# A nanobody against an Rv2179c-like exoribonuclease domain

The target is a protein from Hyphomicrobiales that contains a 3'-5' exoribonuclease domain of the Rv2179c-like family.

Target sequence: MAQDTHAVTHVMVDIETLGTAPGSAILSIGAVAFDPFTEVLGEEAEWHISLHSCTAAGLTMDPSTLLWWLEQSDAARAATFKGRGAGNRLLFVLQEFSGWLSSVRSLYAPRIWAHGASFDPILLDAAYRAVGEKAPWDFRDLRDTRTIFDLAGISSLAEYRCANDVHHSALSDAKVQARAVGDAYRLLGLVKPEVAA

The binder is a nanobody of 119 residues, with this starting sequence: QVQLQESGGGLVQPGGSLRLSCAASGFTFSEYSMSWVRQAPGEGREWVSSIRPKTGKAYYADSVKGRFTIARDNVKNTLYLLMDSLKSDDTAVYYCARFAATVDEGESWGQGTQVTVSS

The predicted pose of the binder on its target:
């Protein structure tokens, strides 16, 4: 049967990577809990991952993606690499990310949103497997912003960026995407289901 | 120099309680997420809990959620782990860790303190 309409936590996830395929190195994870019916953002977190730990786990770097990063602004590279890409070990970041997801969820599994559900959660799943861990979501809990943006007529995310956002950070991008999903819900007339007394 | 020093480990009976402390120096403690990680005999290290610097929000592994409480004192630069309802599965060396705040930093670890849960 369809999932219960009891209060379900929504989480937007964004990653920065050195590739576009499963098995690519993950440089950072940004996540924010949000309520799409009210546009309220909740708990947020961001992790930077040691590139060395990614390659030690067998994750790879894509040459086209690396060259693309070399063409980006100094600010964009700084937000993701912050120098030498030293970060925390991949295993511990993924374990903490799982714990954070557990801390923000309700009684039900959270809905995991990404700007391309075939990208962020899929690359993360590959990273989990590379370190012998299991991703803390089921594929049925994934949600894709591109579908709802098409339905709502949202073609640009620029208007959802706040003055305090750090451009090209995984967390800042996740917050932008979460705000846009909230607006999409409003534009589409979606209302929170009533809970029986 | 970043220094982390754990204390408060020991032998305790199942169902008992214990409080671990970690004294921190050599960095601005209040600006860093702090963590506890444990290692049981013959196993790899397992993340236990983290606490964020600004919000003070705490996160726990499912195996300890509801039984352990992480806390920080930014005035004393001290991290705590309050462990209740201890089980034999909690037997491990417990490490205090400072995870990197930026990609230019590495992890910092304490020496560990032994917790043994045995009847």
């Amino acid at each position: 049967m369809a999932q219960d309409t009891h209060a379900v936590t929504h989480v937007m996830v964004d990653i920065e990577t050195l590739g576009t395929a499963p098995g690519s190195a993950i440089l950072s994870i940004g996540a924010v809990a949000f309520d799409p019916f009210t546009e309220v953002l909740g708990e947020e977190a961001e992790w930077h991952i040691s590139l060395h730990s990614c390659t030690a786990a067998g994750l790879t770097m894509d040459p086209s993606t690396l060259l693309w990063w070399l063409e980006q602004s100094d600010a964009a590279r700084a937000a993701t690499f912050k120098g030498r890409g030293a970060g925390n070990r991949l295993l511990f970041v993924l374990q903490e990310f799982s714990g954070w997801l557990s801390s923000v969820r309700s009684l039900y599994a959270p809905r995991i949103w990404a700007h391309g559900a075939s990208f962020d959660p899929i690359l993360l799943d590959a990273a989990y497997r590379a370190v012998g861990e299991k991703a803390p979501w089921d594929f049925r809990d994934l949600r894709d912003t591109r579908t709802i943006f098409d339905l709502a007529g949202i073609s640009s995310l620029a208007e959802y960026r706040c003055a305090n956002d750090v451009h090209h950070s995984a967390l800042s991008d996740a917050k932008v995407q979460a705000r846009a999903v909230g607006d999409a819900y409003r534009l589409l007339g979606l209302v929170k289901p009533e809970v029986a007394a | 120099q970043v220094q982390l020093q754990e204390s408060g480990g020991g032998l305790v009976q199942p169902g008992g309680s214990l409080r671990l402390s970690c004294a921190a120096s050599g960095f601005t403690f209040s600006e860093y997420s702090m963590s506890w990680v444990r290692q049981a005999p013959g196993e790899g290290r397992e993340w236990v809990s983290s606490i964020r610097p600004k919000t003070g929000k705490a996160y726990y592994a499912d195996s300890v959620k509801g039984r352990f409480t992480i806390a920080r004192d930014n005035v004393k630069n001290t991290l705590y782990l309050l462990m209740d309802s201890l089980k034999s599965d909690d037997t491990a060396v417990y490490y205090c860790a400072r995870f990197a705040a930026t990609v230019d930093e590495g992890e910092s670890w304490g020496q560990g303190t032994q917790v043994t849960v045995s009847s």

The site centres on a target helix bearing F92, Q95, E96, W100 and S103. On one side lies a loop running from K82 to R89, and on the other a strand that includes E43 and H48. The nanobody lays framework residues against the helix, while its CDR2 loop faces the helix and strand and its CDR3 loop meets the target's loop. Numbering is sequential along each chain and follows no antibody scheme.

All structures and effects on binding described here are computed, not measured. Each variant is compared with the baseline, the best design up to that point.

## CDR3 and the target loop

If the binder is given E107->Y, it is predicted to bind the target less well. In the baseline, this CDR3 glutamate lies against target R89, forms a salt bridge with its side chain and hydrogen-bonds to its backbone. Tyrosine is bulkier and has no charge to pair with arginine, which may explain why the variant cannot be placed reliably on the target. E107 stays.

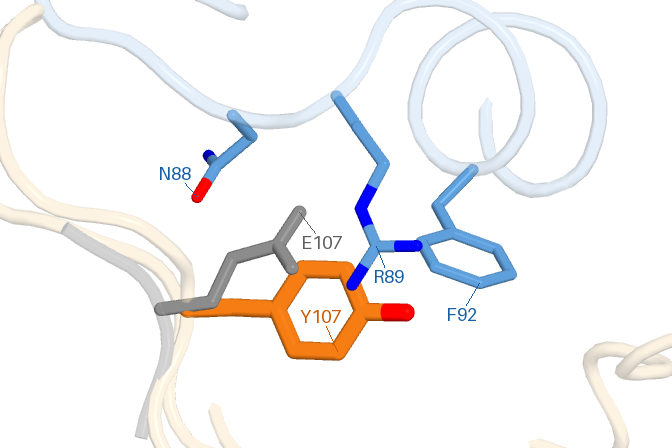
E107->Y is overlaid on the earlier pose near target N88, R89 and F92, with the old side chain gray, the new one orange and target residues blue. Each close-up shows one of several predicted models, with close polar atoms joined by dashes; the discussion ignores those that don't recur across predictions.

Provided D104->G is present, the binder's hold on the target is expected to tighten. The CDR3 aspartate only grazes target G83, R84 and A86, and the glycine is just as lightly engaged with K82, G83 and A86. Elsewhere, binder E107 gains contact with target N88, while binder D62 loses a hydrogen bond to target S102. Glycine allows backbone shapes that other residues resist, so it may let CDR3 settle more comfortably. G104 joins the baseline.

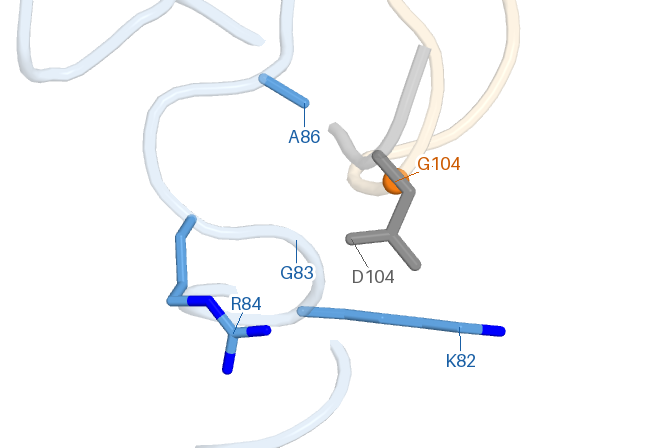
D104->G is shown beside target K82, G83, R84 and A86.

The variant with V103->F and E107->S is predicted to be a much weaker binder than the baseline. Binder V103 rests against target H48 and K82, where a phenyl ring may not fit, and serine cannot reproduce the salt bridge from E107 to target R89. No dependable complex emerges, and the loss cannot be divided between the two changes. Neither is kept.

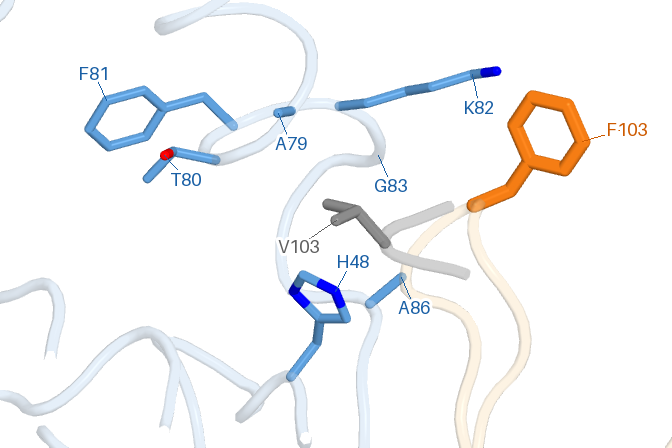
V103->F is overlaid on the earlier pose among target residues including H48, F81 and K82.

## CDR2 between strand and helix

Computationally, the binder carrying K57->F binds more favorably than the baseline. The CDR2 lysine touches target E43 without forming a salt bridge. Phenylalanine keeps that contact and also reaches W100, S103 and V104 on the target helix, a largely nonpolar patch that plausibly suits a ring better than a charge. Binder D62 regains its hydrogen bond to target S102, although binder S50 and A100 lose their packing against target E96 and G87, respectively. F57 is carried forward.

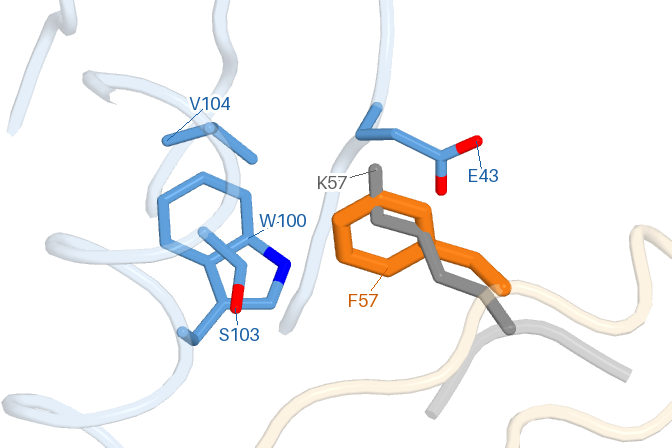
K57->F is shown with target E43, W100, S103 and V104.

There is reason to expect that R52->K together with F57->Y makes binding stronger. Binder R52 only skims the target strand from E43 to A45, whereas lysine forms a salt bridge with E43 and a hydrogen bond to the backbone of E44. Tyrosine at binder position 57 gives up the contacts with target W100 and V104, but still lies against E43 and S103 and hydrogen-bonds to both the side chain and backbone of S103. Both changes add polar contacts, so this comparison credits neither alone. Both enter the baseline.

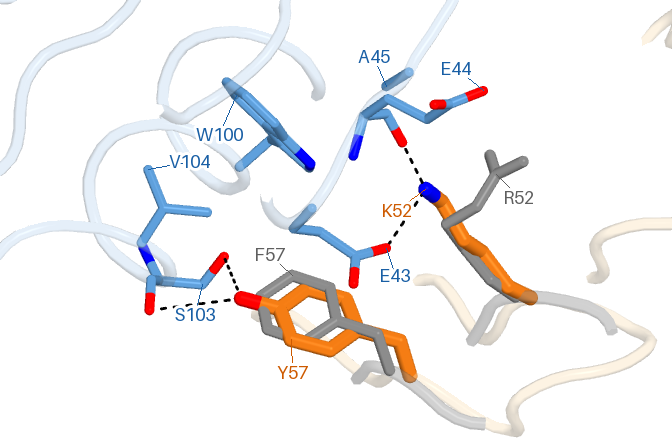
R52->K and F57->Y are shown with target E43, E44, A45, W100, S103 and V104.

In this binder, K52->H combined with F99->T sharply reduces predicted binding. Histidine is shorter than lysine and mostly neutral, making it a poor partner for target E43. In CDR3, threonine removes the ring that covers target N88 and F92. Either loss could account for the lack of a credible bound arrangement, and the baseline stands.

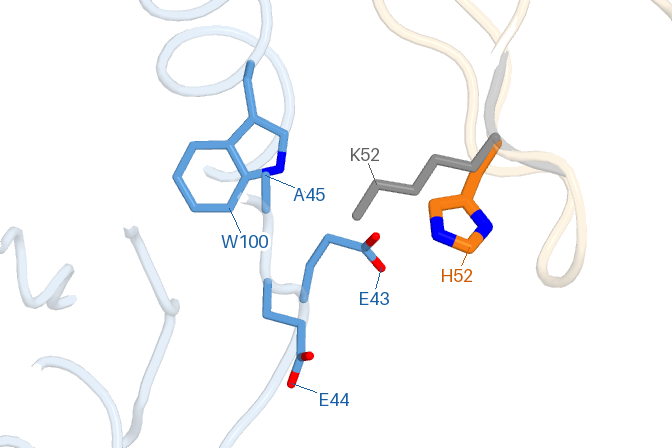
K52->H is overlaid on the earlier pose near target E43, E44, A45 and W100.

If the binder is given K52->R alone, it is expected to bind worse. Arginine retains the positive charge, yet merely rests against target A45, without the salt bridge to E43 or the hydrogen bond to E44. Binder Y57 picks up contact with target V104, and binder K65 loses its hydrogen bond to the backbone of target S102. This reversal isolates a contribution from lysine and suggests that the size and shape of the charged group matter. K52 remains.

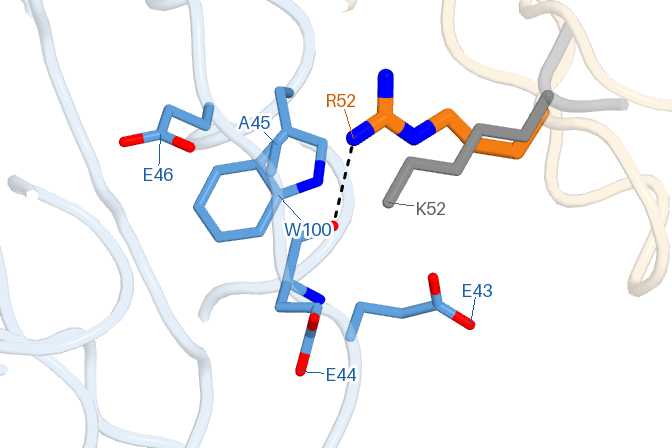
K52->R is shown beside target E43 through E46 and W100.

With K52->Y present, the binder's hold is predicted to loosen greatly. A neutral aromatic ring replaces the flexible amine that engages target E43 and E44, and the modelled placement becomes uncertain. Bulk and loss of charge probably act together, so the baseline keeps its lysine.

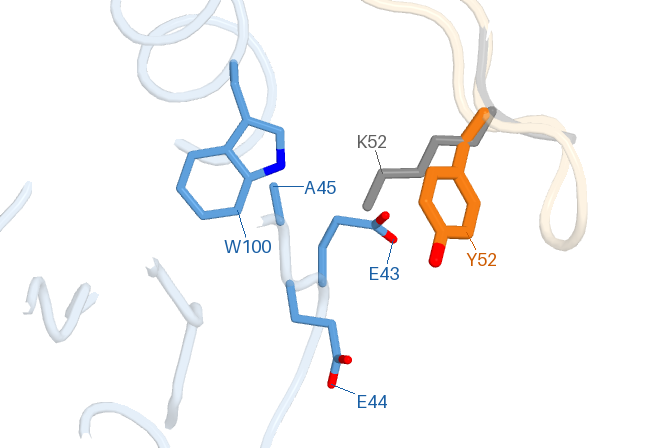
K52->Y is overlaid on the earlier pose near target E43, E44, A45 and W100.

## The CDR3 rim and the helix face

The A101->Y variant is modelled as a far weaker binder than the baseline. Alanine and tyrosine at this CDR3 position both make only glancing contact with target H48, so the ring adds nothing to the interface. Binder E107 also stops packing against target R89. An indirect disturbance of CDR3 is possible, but the contacts do not fully explain so large a loss. A101 is retained.

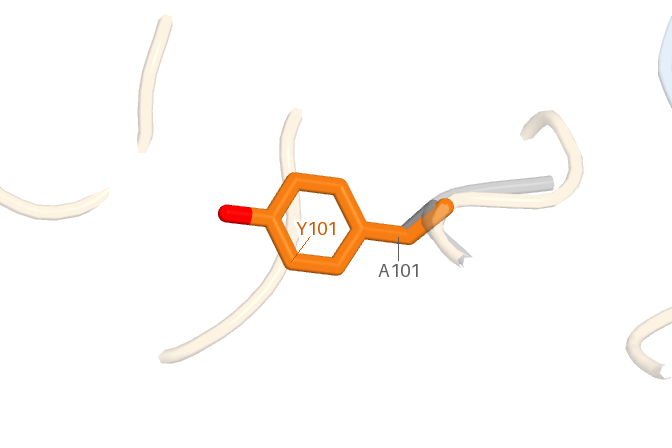
A101->Y is shown with no target residue near enough to be drawn.

Computationally, the binder carrying E105->I compares very unfavorably with the baseline. The glutamate sits at the margin near target A86 and G87, and isoleucine just brushes N88, but the whole binder shifts. Binder K52 trades its hydrogen bond to target E44 for bonds to S103. Framework R45 escapes the like charge of target R89 but loses contact with F92. A branched, nonpolar residue may reshape CDR3 enough to alter distant contacts. The change is dropped.

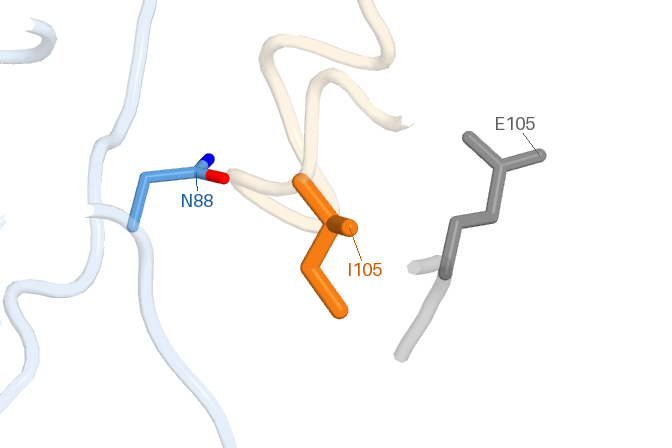
E105->I is shown near target N88, with the old binder overlaid on the new pose.

There is reason to expect that Y59->W makes binding much weaker. In the baseline, this CDR2 tyrosine lies across E96, G99 and W100 of the target helix and hydrogen-bonds to E96. Tryptophan is also aromatic, but it is larger and lacks the hydroxyl, and it yields no trustworthy complex. The position appears to need tyrosine's particular fit, and Y59 stays.

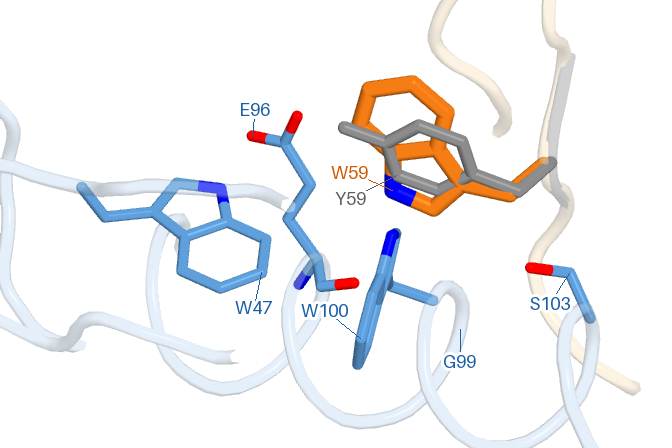
Y59->W is overlaid on the earlier pose near target W47, E96, G99, W100 and S103.

In this binder, T102->H leaves predicted binding about the same. Both side chains at this CDR3 position scarcely reach target H48, so there seems to be little to gain or lose. The baseline keeps T102.

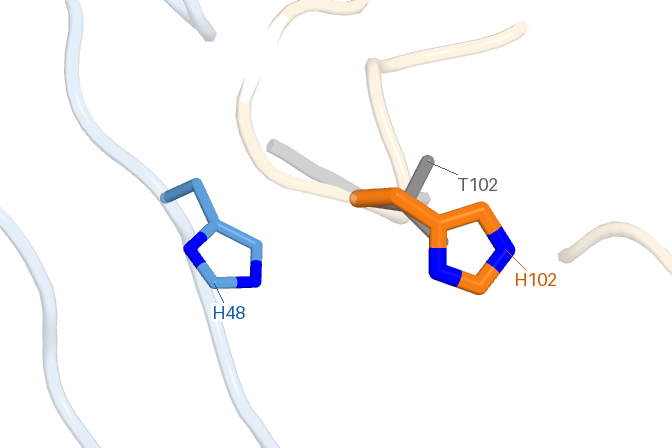
T102->H is shown beside target H48.

## The two ends of the helix

If the binder is given E107->D, it is predicted to bind far worse. Aspartate preserves the negative charge but is shorter by a methylene group, and the variant finds no reliable position on the target. Glutamate's length probably lets it lie along target N88 and R89 while reaching both the backbone and the charged tip of R89. E107 is kept.

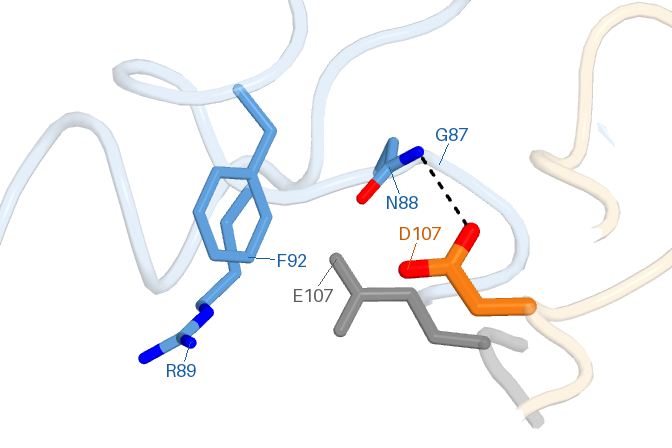
E107->D is shown with target G87, N88, R89 and F92.

With F99->N in place, the binder's hold is expected to loosen markedly. The CDR3 phenylalanine sits against target N88 and F92, and a small polar amide is unlikely to replace that aromatic surface. No well-defined complex results. Here the loss of F99 is costly even with binder K52 intact, and the change is set aside.

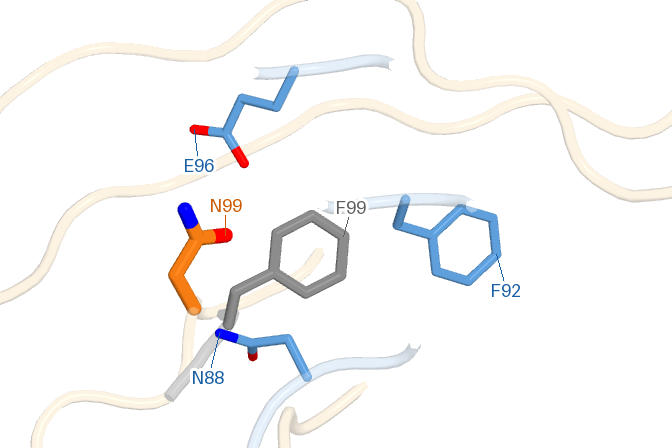
F99->N is overlaid on the earlier pose near target N88, F92 and E96.

The variant with K52->Y and Y59->R is predicted to be a much weaker binder than the baseline. It removes both the lysine that engages target E43 and E44 and the ring that covers target E96, G99 and W100, leaving the bound geometry unresolved. Arginine could in principle pair with E96, but it brings no evident rescue. Since K52->Y is very costly alone, the separate effect of Y59->R is unknown. Neither is adopted.

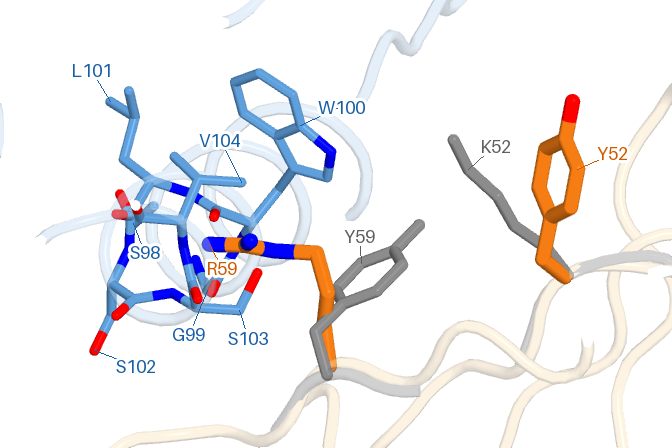
K52->Y and Y59->R are overlaid on the earlier pose beside target S98 through V104.

Computationally, the binder carrying E107->W binds far less favorably than the baseline. A large neutral indole cannot supply the salt bridge to target R89, and no convincing pose is found. Together with the tyrosine and aspartate variants, this suggests that both charge and reach matter here. The baseline is unchanged.

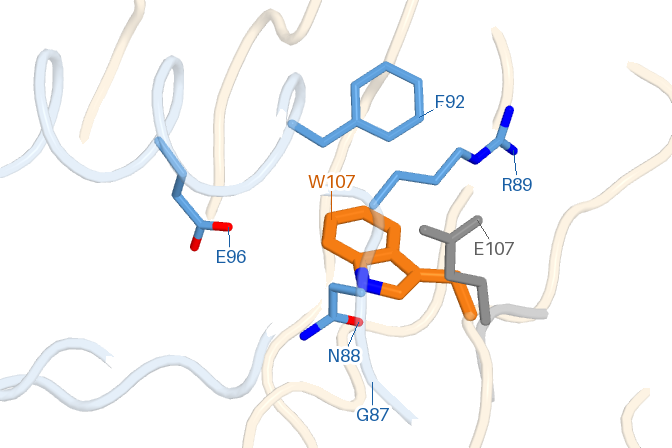
E107->W is overlaid on the earlier pose near target G87, N88, R89, F92 and E96.

There is reason to expect that Y57->F together with E105->F makes binding much weaker. Binder position 57 loses the hydroxyl that bonds to target S103, while position 105, at the margin by target A86 and G87, exchanges a charge for a nonpolar ring. The complex is too uncertain to show new contacts. An earlier baseline accommodates F57, and E105->I fares badly alone, so position 105 is the likelier cause, though this pair cannot establish it. Neither change is kept.

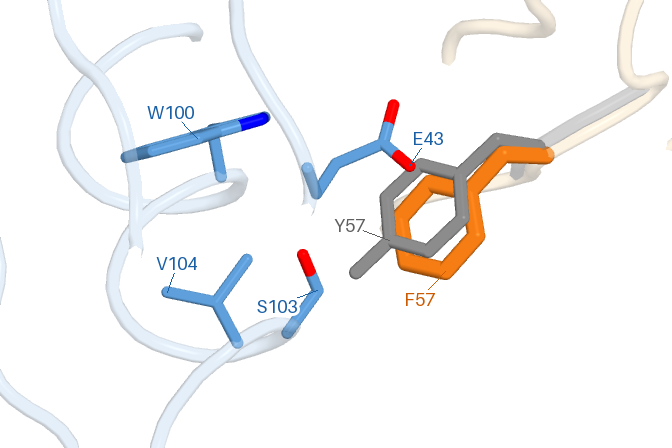
Y57->F is overlaid on the earlier pose near target E43, W100, S103 and V104.

## The interface as a whole

The best design carries R52->K, K57->Y and D104->G. It is predicted to bind far better than the starting design, and its interface is modelled with confidence. In this complex, binder G104 forms a backbone-to-backbone hydrogen bond with target K82.

Its sequence is: QVQLQESGGGLVQPGGSLRLSCAASGFTFSEYSMSWVRQAPGEGREWVSSIKPKTGYAYYADSVKGRFTIARDNVKNTLYLLMDSLKSDDTAVYYCARFAATVGEGESWGQGTQVTVSS

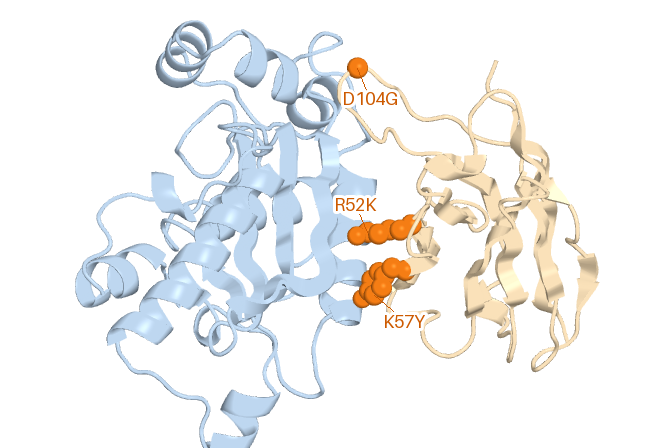
The final complex is shown with the target pale blue, the binder pale orange and the side chains that differ from the start as orange spheres.

The predictions favor a binder that covers the target helix with mostly aromatic side chains and secures each flank with a salt bridge. Binder V37, R45, F99 and W109 surround target F92, while binder W47 and Y59 lie along the helix between Q95 and W100. Binder S50 and Y59 hydrogen-bond to target E96, and binder D62 and K65 to target S102. Of these positions, only 59 and 99 are varied, and they favor tyrosine and phenylalanine, respectively.

On the strand side, the preferred binder has lysine at 52 for target E43 and E44, and an aromatic ring at 57, where tyrosine can also bond to target S103. On the loop side, it has glutamate at 107 for target R89 and glycine at 104, next to a valine at 103 that fits against target H48, F81 and K82.

The predictions argue against treating similar residues as interchangeable, whether arginine for K52, aspartate for E107 or tryptophan for Y59. They also disfavor a bulky ring at binder position 101 and a nonpolar residue at 105, although 102 accepts histidine. Against this target, a CDR3 position that makes little contact is not necessarily free to vary.